Designing a helical minibinder against a KTSC domain

How does a small helical protein hold on to a site made of strands and loops, where oily and aromatic side chains lie beside charged ones? It has to cover the nonpolar surface without leaving a buried polar group short of a partner. Our target is a KTSC domain-containing protein from Deinococcus, and our binder has 86 residues.

Target sequence: MQRTPVTSSVIKSAGYDPRTRVLEIELHNASVYRYYDLDSEAYQQFLDAPSKGTHLNQMIKPNYIYNEVTSDIEDEENHSLM

Starting binder: MSKKQKKALKELEKLKKQAFLLIKEAKEILKARKAGGNDDDVKDFRKFMKKQLKNIIKRMFKIRKKNGLPVDDELLEIIREVRKLN

Predicted starting complex, target first:
């Protein structure tokens, strides 16, 4: 999936595929996460957020199933709870 | 296709069937309990079923990662159905 750089202290880049409804987030620590079943409006709200890191933590992580797709550490339940 | 990949695809098929069966049963039970009017019972059951289904999804992610198998449309459908459970 192609990702575009974003301005954020936490997030390095973000990509979205409207066919699969997958949001892919690269963090500055090189971890990459996929969030599943987001519609285009949810993605637009993320793009428009004043703080994308805050929006990810408060509006996306609590509401969507997600997994880490690249990891330098073992998968932990708290990283994959949603 | 390797012997290892054949085993992984067979396990993924088993997990997919378990997930769709659980989704079907959860929908039927949630519909019946909503008709019964016990909102706390509905919330507790929904939470329990979503947890069980998320564990199956987590296992499917792990098998696919270990075997270089991309997420497919059926897993995306399962994820969508789990999020829709009300």

All structures here are computer models, and all binding outcomes are predictions drawn from them. Each mutant is made from the reference, the best design so far, and compared with it. Residues belong to the binder unless marked as the target's.

Q: Leu76 packs on target Thr20 and Tyr36, and Arg80 on target Asp37. What does Leu76Ala + Arg80Gln do to affinity?

A: It sharply lowers predicted affinity, and no reliable complex emerges. Alanine probably leaves a gap over the tyrosine, but the lost arginine charge may matter too.

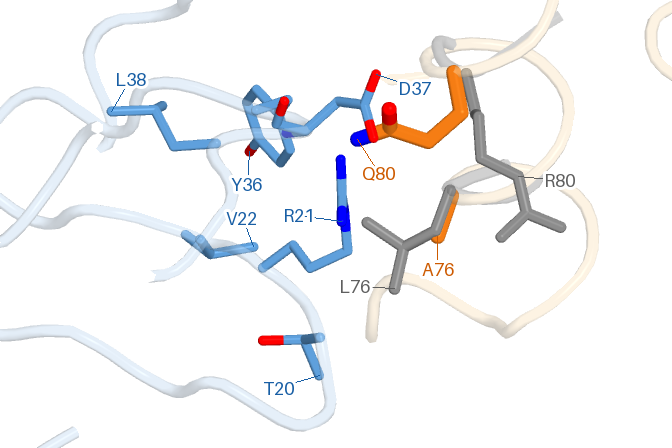
Leu76Ala + Arg80Gln overlaid on the reference pose near target Thr20, Tyr36 and Asp37, with old side chains gray, new ones orange and target residues blue. Only one of the repeated predictions is pictured each time, with dashes for its possible hydrogen bonds; only those that persist from model to model count as bonds in the text.

Q: Lys65 grazes target Glu68, Val69, Ser71 and Asp75, while Lys84 has no lasting contact. If we make Lys65Asn + Lys84His, do we lose affinity?

A: No, we are predicted to gain it, and this becomes the reference. Asn65 hydrogen-bonds to the backbone of target Glu68, and His84 to target Asp37. Shorter polar side chains may settle on a partner more readily than flexible lysines, though either change could be responsible.

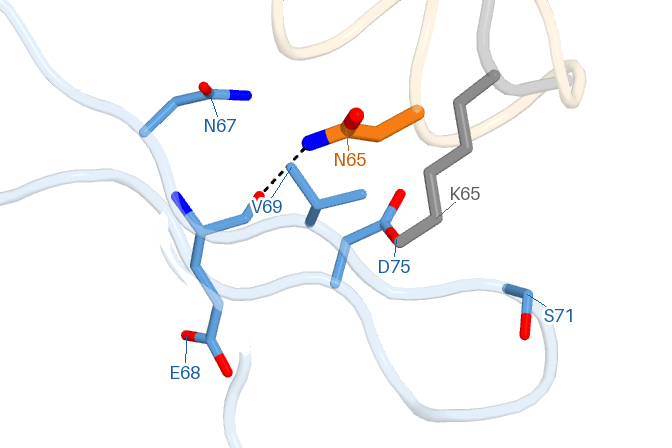
Lys65Asn beside target Asn67, Glu68 and Val69.

Q: Ile57 rests on target Ile65, and Lys58 on target Leu81. Would Ile57Gly + Lys58Arg bind better or worse?

A: Far worse, by prediction, with no trustworthy pose. Glycine removes a nonpolar contact and tends to loosen helices, making it a likelier culprit than the conservative arginine.

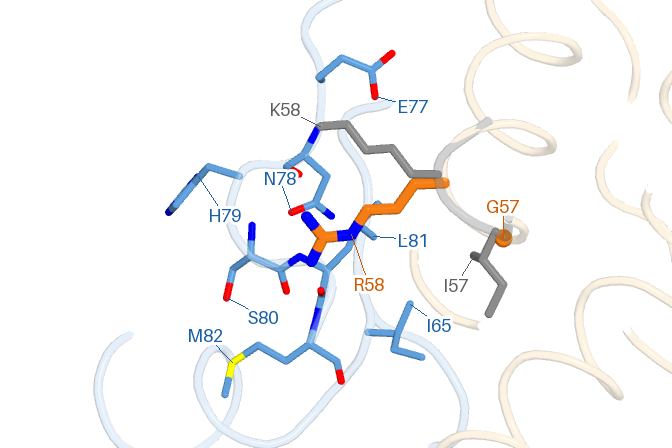
Ile57Gly + Lys58Arg overlaid on the reference pose near target Ile65 and Leu81.

Q: Lys58 still lies against target Leu81, and Leu75 has no steady target contact. Does Lys58Asn + Leu75Gln disrupt association?

A: No, modelled association improves, and we keep both changes. Neither new residue holds on to the target, so contacts do not explain the gain. The packing on target Leu81 appears dispensable.

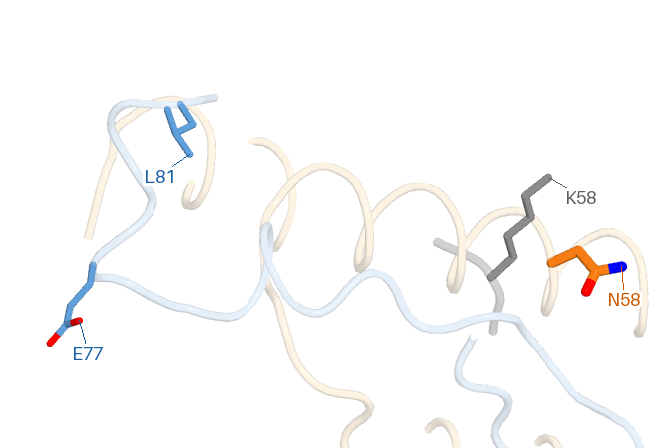
Lys58Asn with target Glu77 and Leu81.

Q: Phe61 covers target Tyr36, Ile65 and Asn67, and His84 bonds to target Asp37. Does Phe61Met + His84Asn raise binding?

A: It doesn't; predicted binding falls steeply. The pose shifts, Met61 keeps target Tyr36 and Asn67 but misses Ile65, and Asn84 finds no stable partner. A flexible chain may be a poor substitute for a broad ring, though the missing hydrogen bond could share the blame.

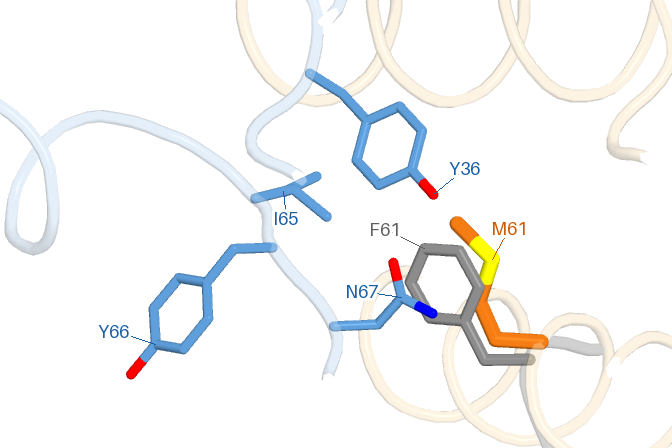
Phe61Met by target Tyr36, Ile65 and Asn67.

Q: Arg64 has no regular target contact, while Ile79 packs on target Tyr36 and Ile65. Does Arg64Gln + Ile79Lys weaken or strengthen association?

A: It greatly weakens computed association, leaving the binder's placement uncertain. Lysine would put a charge against a largely nonpolar patch, which is probably the greater cost.

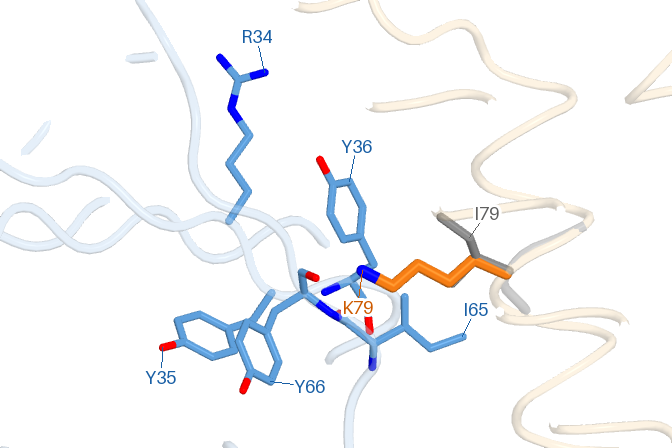
Ile79Lys overlaid on the reference pose near target Tyr36 and Ile65.

Q: Lys54 leans on target Ile65, and Pro70, in a loop, makes no steady contact. What does Lys54Leu + Pro70Glu do to affinity?

A: It raises predicted affinity, giving us a new reference. The pose shifts, Leu54 packs on target Ile65, and Glu70 forms a salt bridge with target Arg34. Both matches make chemical sense, oil against oil and acid against base, but we cannot divide the credit.

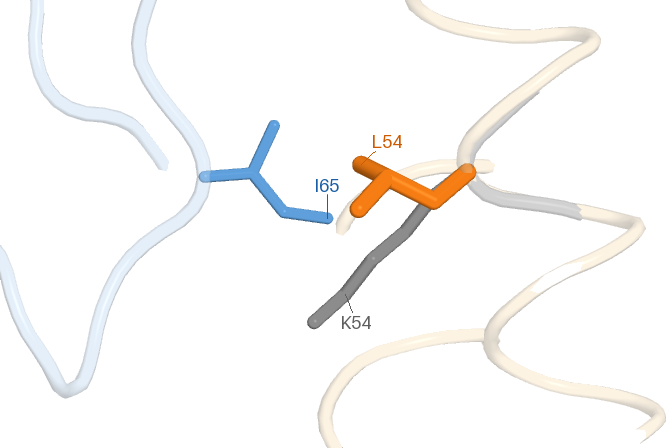
Lys54Leu next to target Ile65.

Q: Neither Leu21 nor Lys50 consistently touches the target. If we make Leu21Lys + Lys50Met, do we lose affinity?

A: Yes, predicted affinity falls. The new residues make no steady contact either, yet His84 loses its bond to target Asp37. The effect seems indirect, perhaps passing through the packing of the binder's helices.

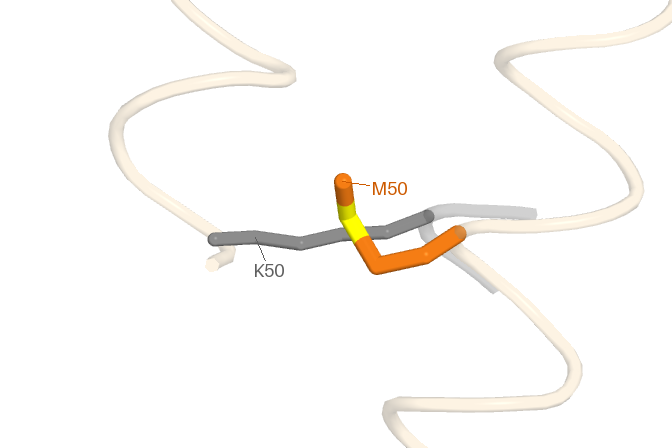
Lys50Met, with no target residue close enough to draw.

Q: Asp39, like Lys50, is outside the contact surface. Would Asp39Leu + Lys50Met be a better or worse one to order?

A: Worse; modelled binding drops. Neither replacement engages the target, the pose shifts, and the His84 bond disappears again. Suspicion falls on the shared Lys50Met, although it is never tested alone.

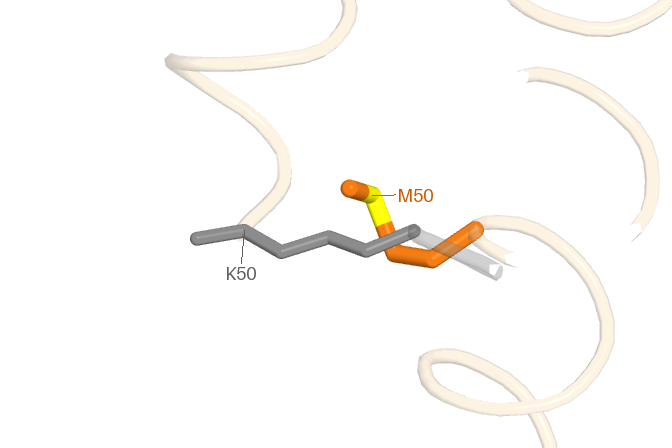
Lys50Met in this mutant, with no target residue within drawing range.

Q: Lys3 and Asp44 have no steady partners on the target. Does Lys3Leu + Asp44Lys disrupt association?

A: No, predicted association is about the same, and the reference stays. Both positions remain out of contact, which probably explains why even a charge reversal is tolerated.

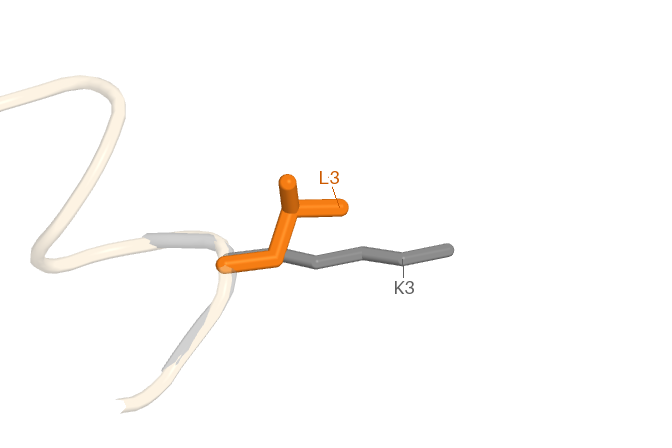
Lys3Leu, with the reference overlaid on the mutant's pose and no target residue nearby.

Q: Leu76 sits on target Thr20 and Tyr36. Arg83 salt-bridges to target Asp37, hydrogen-bonds to the target backbone at Asp37 and Asn63, and packs on target Asp37, Tyr64 and Ile65. Does Leu76Ile + Arg83Leu raise binding?

A: It doesn't; predicted binding drops a long way, without a dependable pose. Leucine cannot make any of arginine's polar bonds, and isoleucine, branching closer to the backbone, may fit poorly at 76.

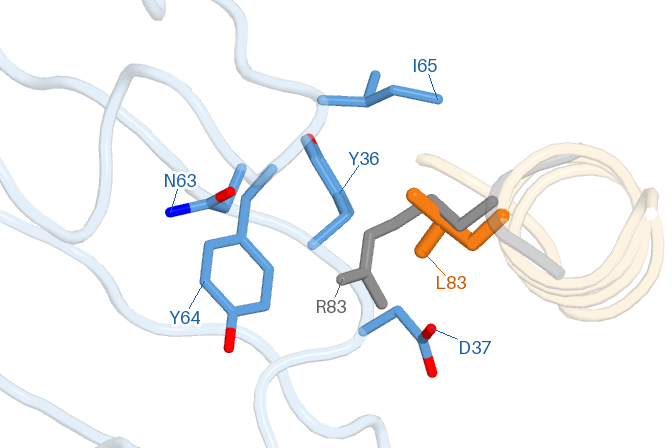
Arg83Leu overlaid on the reference pose near target Asp37, Asn63 and Tyr64.

Q: Asn65 bonds to the backbone of target Glu68, and Arg83 has its network around target Asp37. Does Asn65Thr + Arg83Leu weaken or strengthen association?

A: It weakens it in the model. Thr65 only brushes target Asn67, Glu68 and Thr70, while Leu83 packs on target Asp37, Ile65 and Leu81. Packing apparently does not repay the lost polar bonds. Since a pose survives with Leu83 here, Leu76Ile may have added to the previous, larger loss.

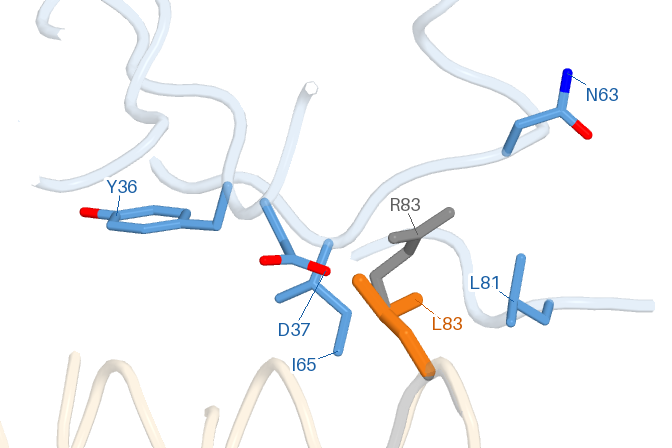
Arg83Leu near target Asp37, Asn63 and Ile65, with the reference overlaid on the mutant's pose.

Q: Val71 and Ile79 both pack on target Tyr36, and Ile79 also on target Ile65. What does Val71Tyr + Ile79Met do to affinity?

A: It lowers predicted affinity severely, and no convincing arrangement is found. Tyrosine is much bulkier than valine, and methionine longer than isoleucine, so this patch probably demands shape as well as hydrophobicity.

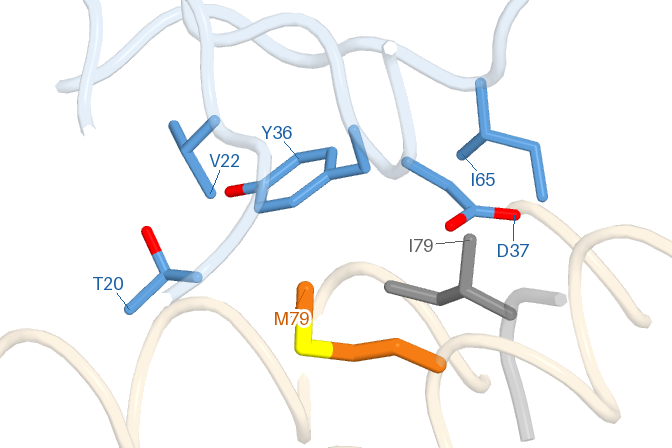
Ile79Met near target Tyr36 and Ile65.

Q: Phe61 spans target Tyr36, Ile65 and Asn67, and Glu70 pairs with target Arg34. If we make Phe61Leu + Glu70Asn, do we lose affinity?

A: Yes, a great deal by prediction. Leu61, like methionine earlier, keeps target Tyr36 and Asn67 but loses Ile65, and Asn70 scarcely meets target Arg34. Asn65 gains packing on target Val69, apparently too little to offset the missing ring and salt bridge.

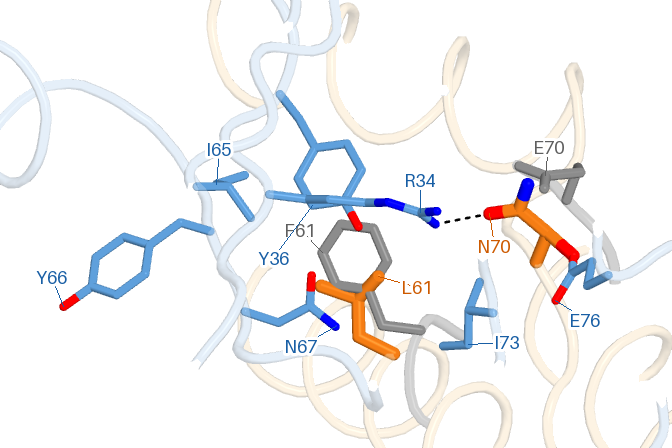
Phe61Leu + Glu70Asn by target Arg34, Tyr36, Ile65 and Asn67.

Q: Glu13 and Ala32, in the first helix, make no lasting target contact. Would Glu13Lys + Ala32Lys bind better or worse?

A: Neither; predicted binding is about level, so we keep the reference. The pose shifts, but neither lysine engages the target, which may be why the extra charge matters so little.

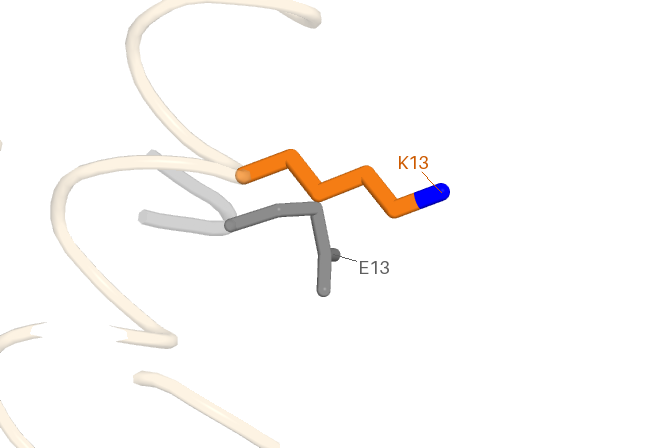
Glu13Lys, with no target residue near enough to show.

Q: Glu70 salt-bridges to target Arg34, and Arg80 lies against target Asp37. Does Glu70Leu + Arg80Tyr disrupt association?

A: Yes, computed association suffers. Leu70 only skims target Arg34, Tyr80 still packs on target Asp37, and Asp73 loses its salt bridge to target Arg19. Losing two charge pairs is a plausible cause.

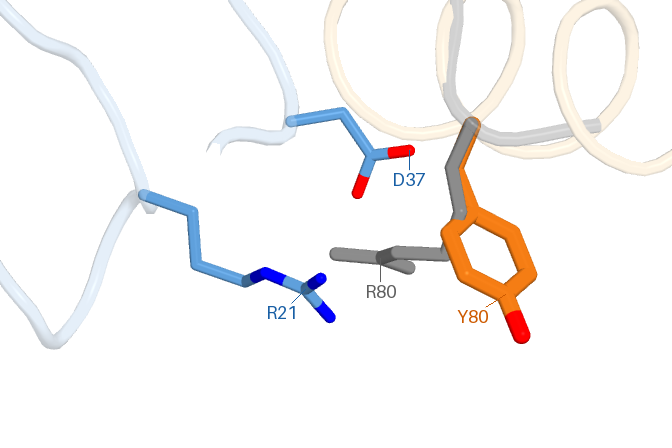
Arg80Tyr beside target Arg21 and Asp37.

Q: Asn65 holds the backbone of target Glu68, and Arg80 packs on target Asp37. Does Asn65Tyr + Arg80Lys raise binding?

A: It doesn't; predicted binding is much lower. The binder adopts a different pose, with Tyr65 on target Met1 and Lys80 lacking a steady contact. The ring may not fit where asparagine bonded, and keeping a positive charge at 80 does not rescue the mutant.

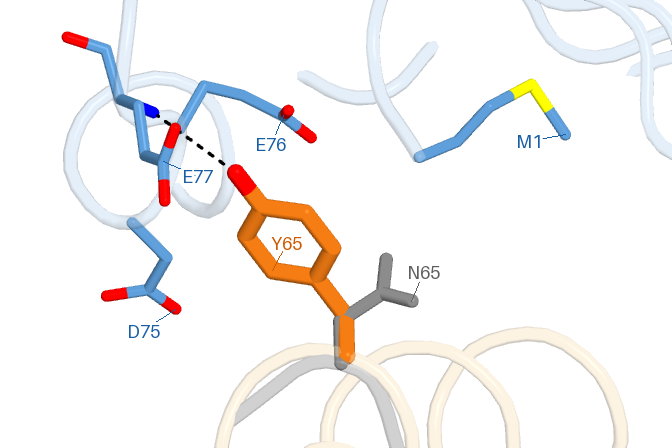
Asn65Tyr near target Met1, Asp75 and Glu76, with the reference overlaid on the mutant's pose.

Q: Phe61 and Val71 share target Tyr36, with Phe61 also reaching target Ile65 and Asn67. Does Phe61Ser + Val71Tyr weaken or strengthen association?

A: It weakens predicted association drastically, and no credible pose remains. Serine gives up the ring's nonpolar surface, and tyrosine may again crowd position 71.

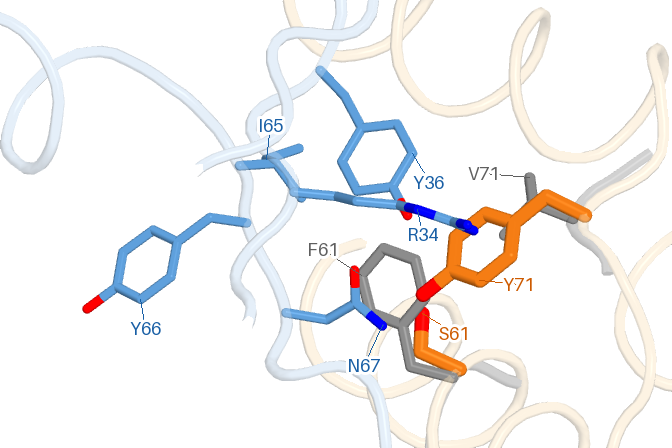
Phe61Ser + Val71Tyr overlaid on the reference pose near target Tyr36, Ile65 and Asn67.

The best design is therefore the reference carrying Lys54Leu + Lys58Asn + Lys65Asn + Pro70Glu + Leu75Gln + Lys84His. It is predicted to bind far better than the start, and its interface is modelled with confidence.

Final binder: MSKKQKKALKELEKLKKQAFLLIKEAKEILKARKAGGNDDDVKDFRKFMKKQLLNIINRMFKIRNKNGLEVDDEQLEIIREVRHLN

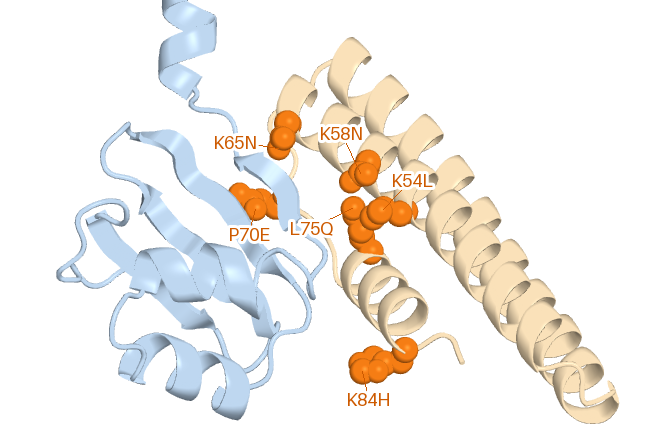
The whole final complex, with the target pale blue, the binder pale orange and side chains that differ from the start as orange spheres.

So what does this target want? Remembering that every change came with a companion, the predictions favor a closely fitted nonpolar center over target Tyr36 and Ile65. Phe61 and Ile79 span both, Val71 and Leu76 pack on the tyrosine, and Leu54 and Ile57 on the isoleucine. That calls for an aromatic ring at 61 and aliphatic side chains of the right shape around it.

At the rim, they favor matched polar partners: Arg83, Arg80 and His84 around target Asp37, the acids Glu70 and Asp73 opposite target Arg34 and Arg19, and the small amide of Asn65 on the backbone of target Glu68.

They argue against shrinking, enlarging or charging the central side chains, and against trading the rim's polar bonds for plain packing. Some distant positions tolerate new charges, but both mutants containing Met50 are predicted to bind worse, so even a residue outside the interface deserves a check.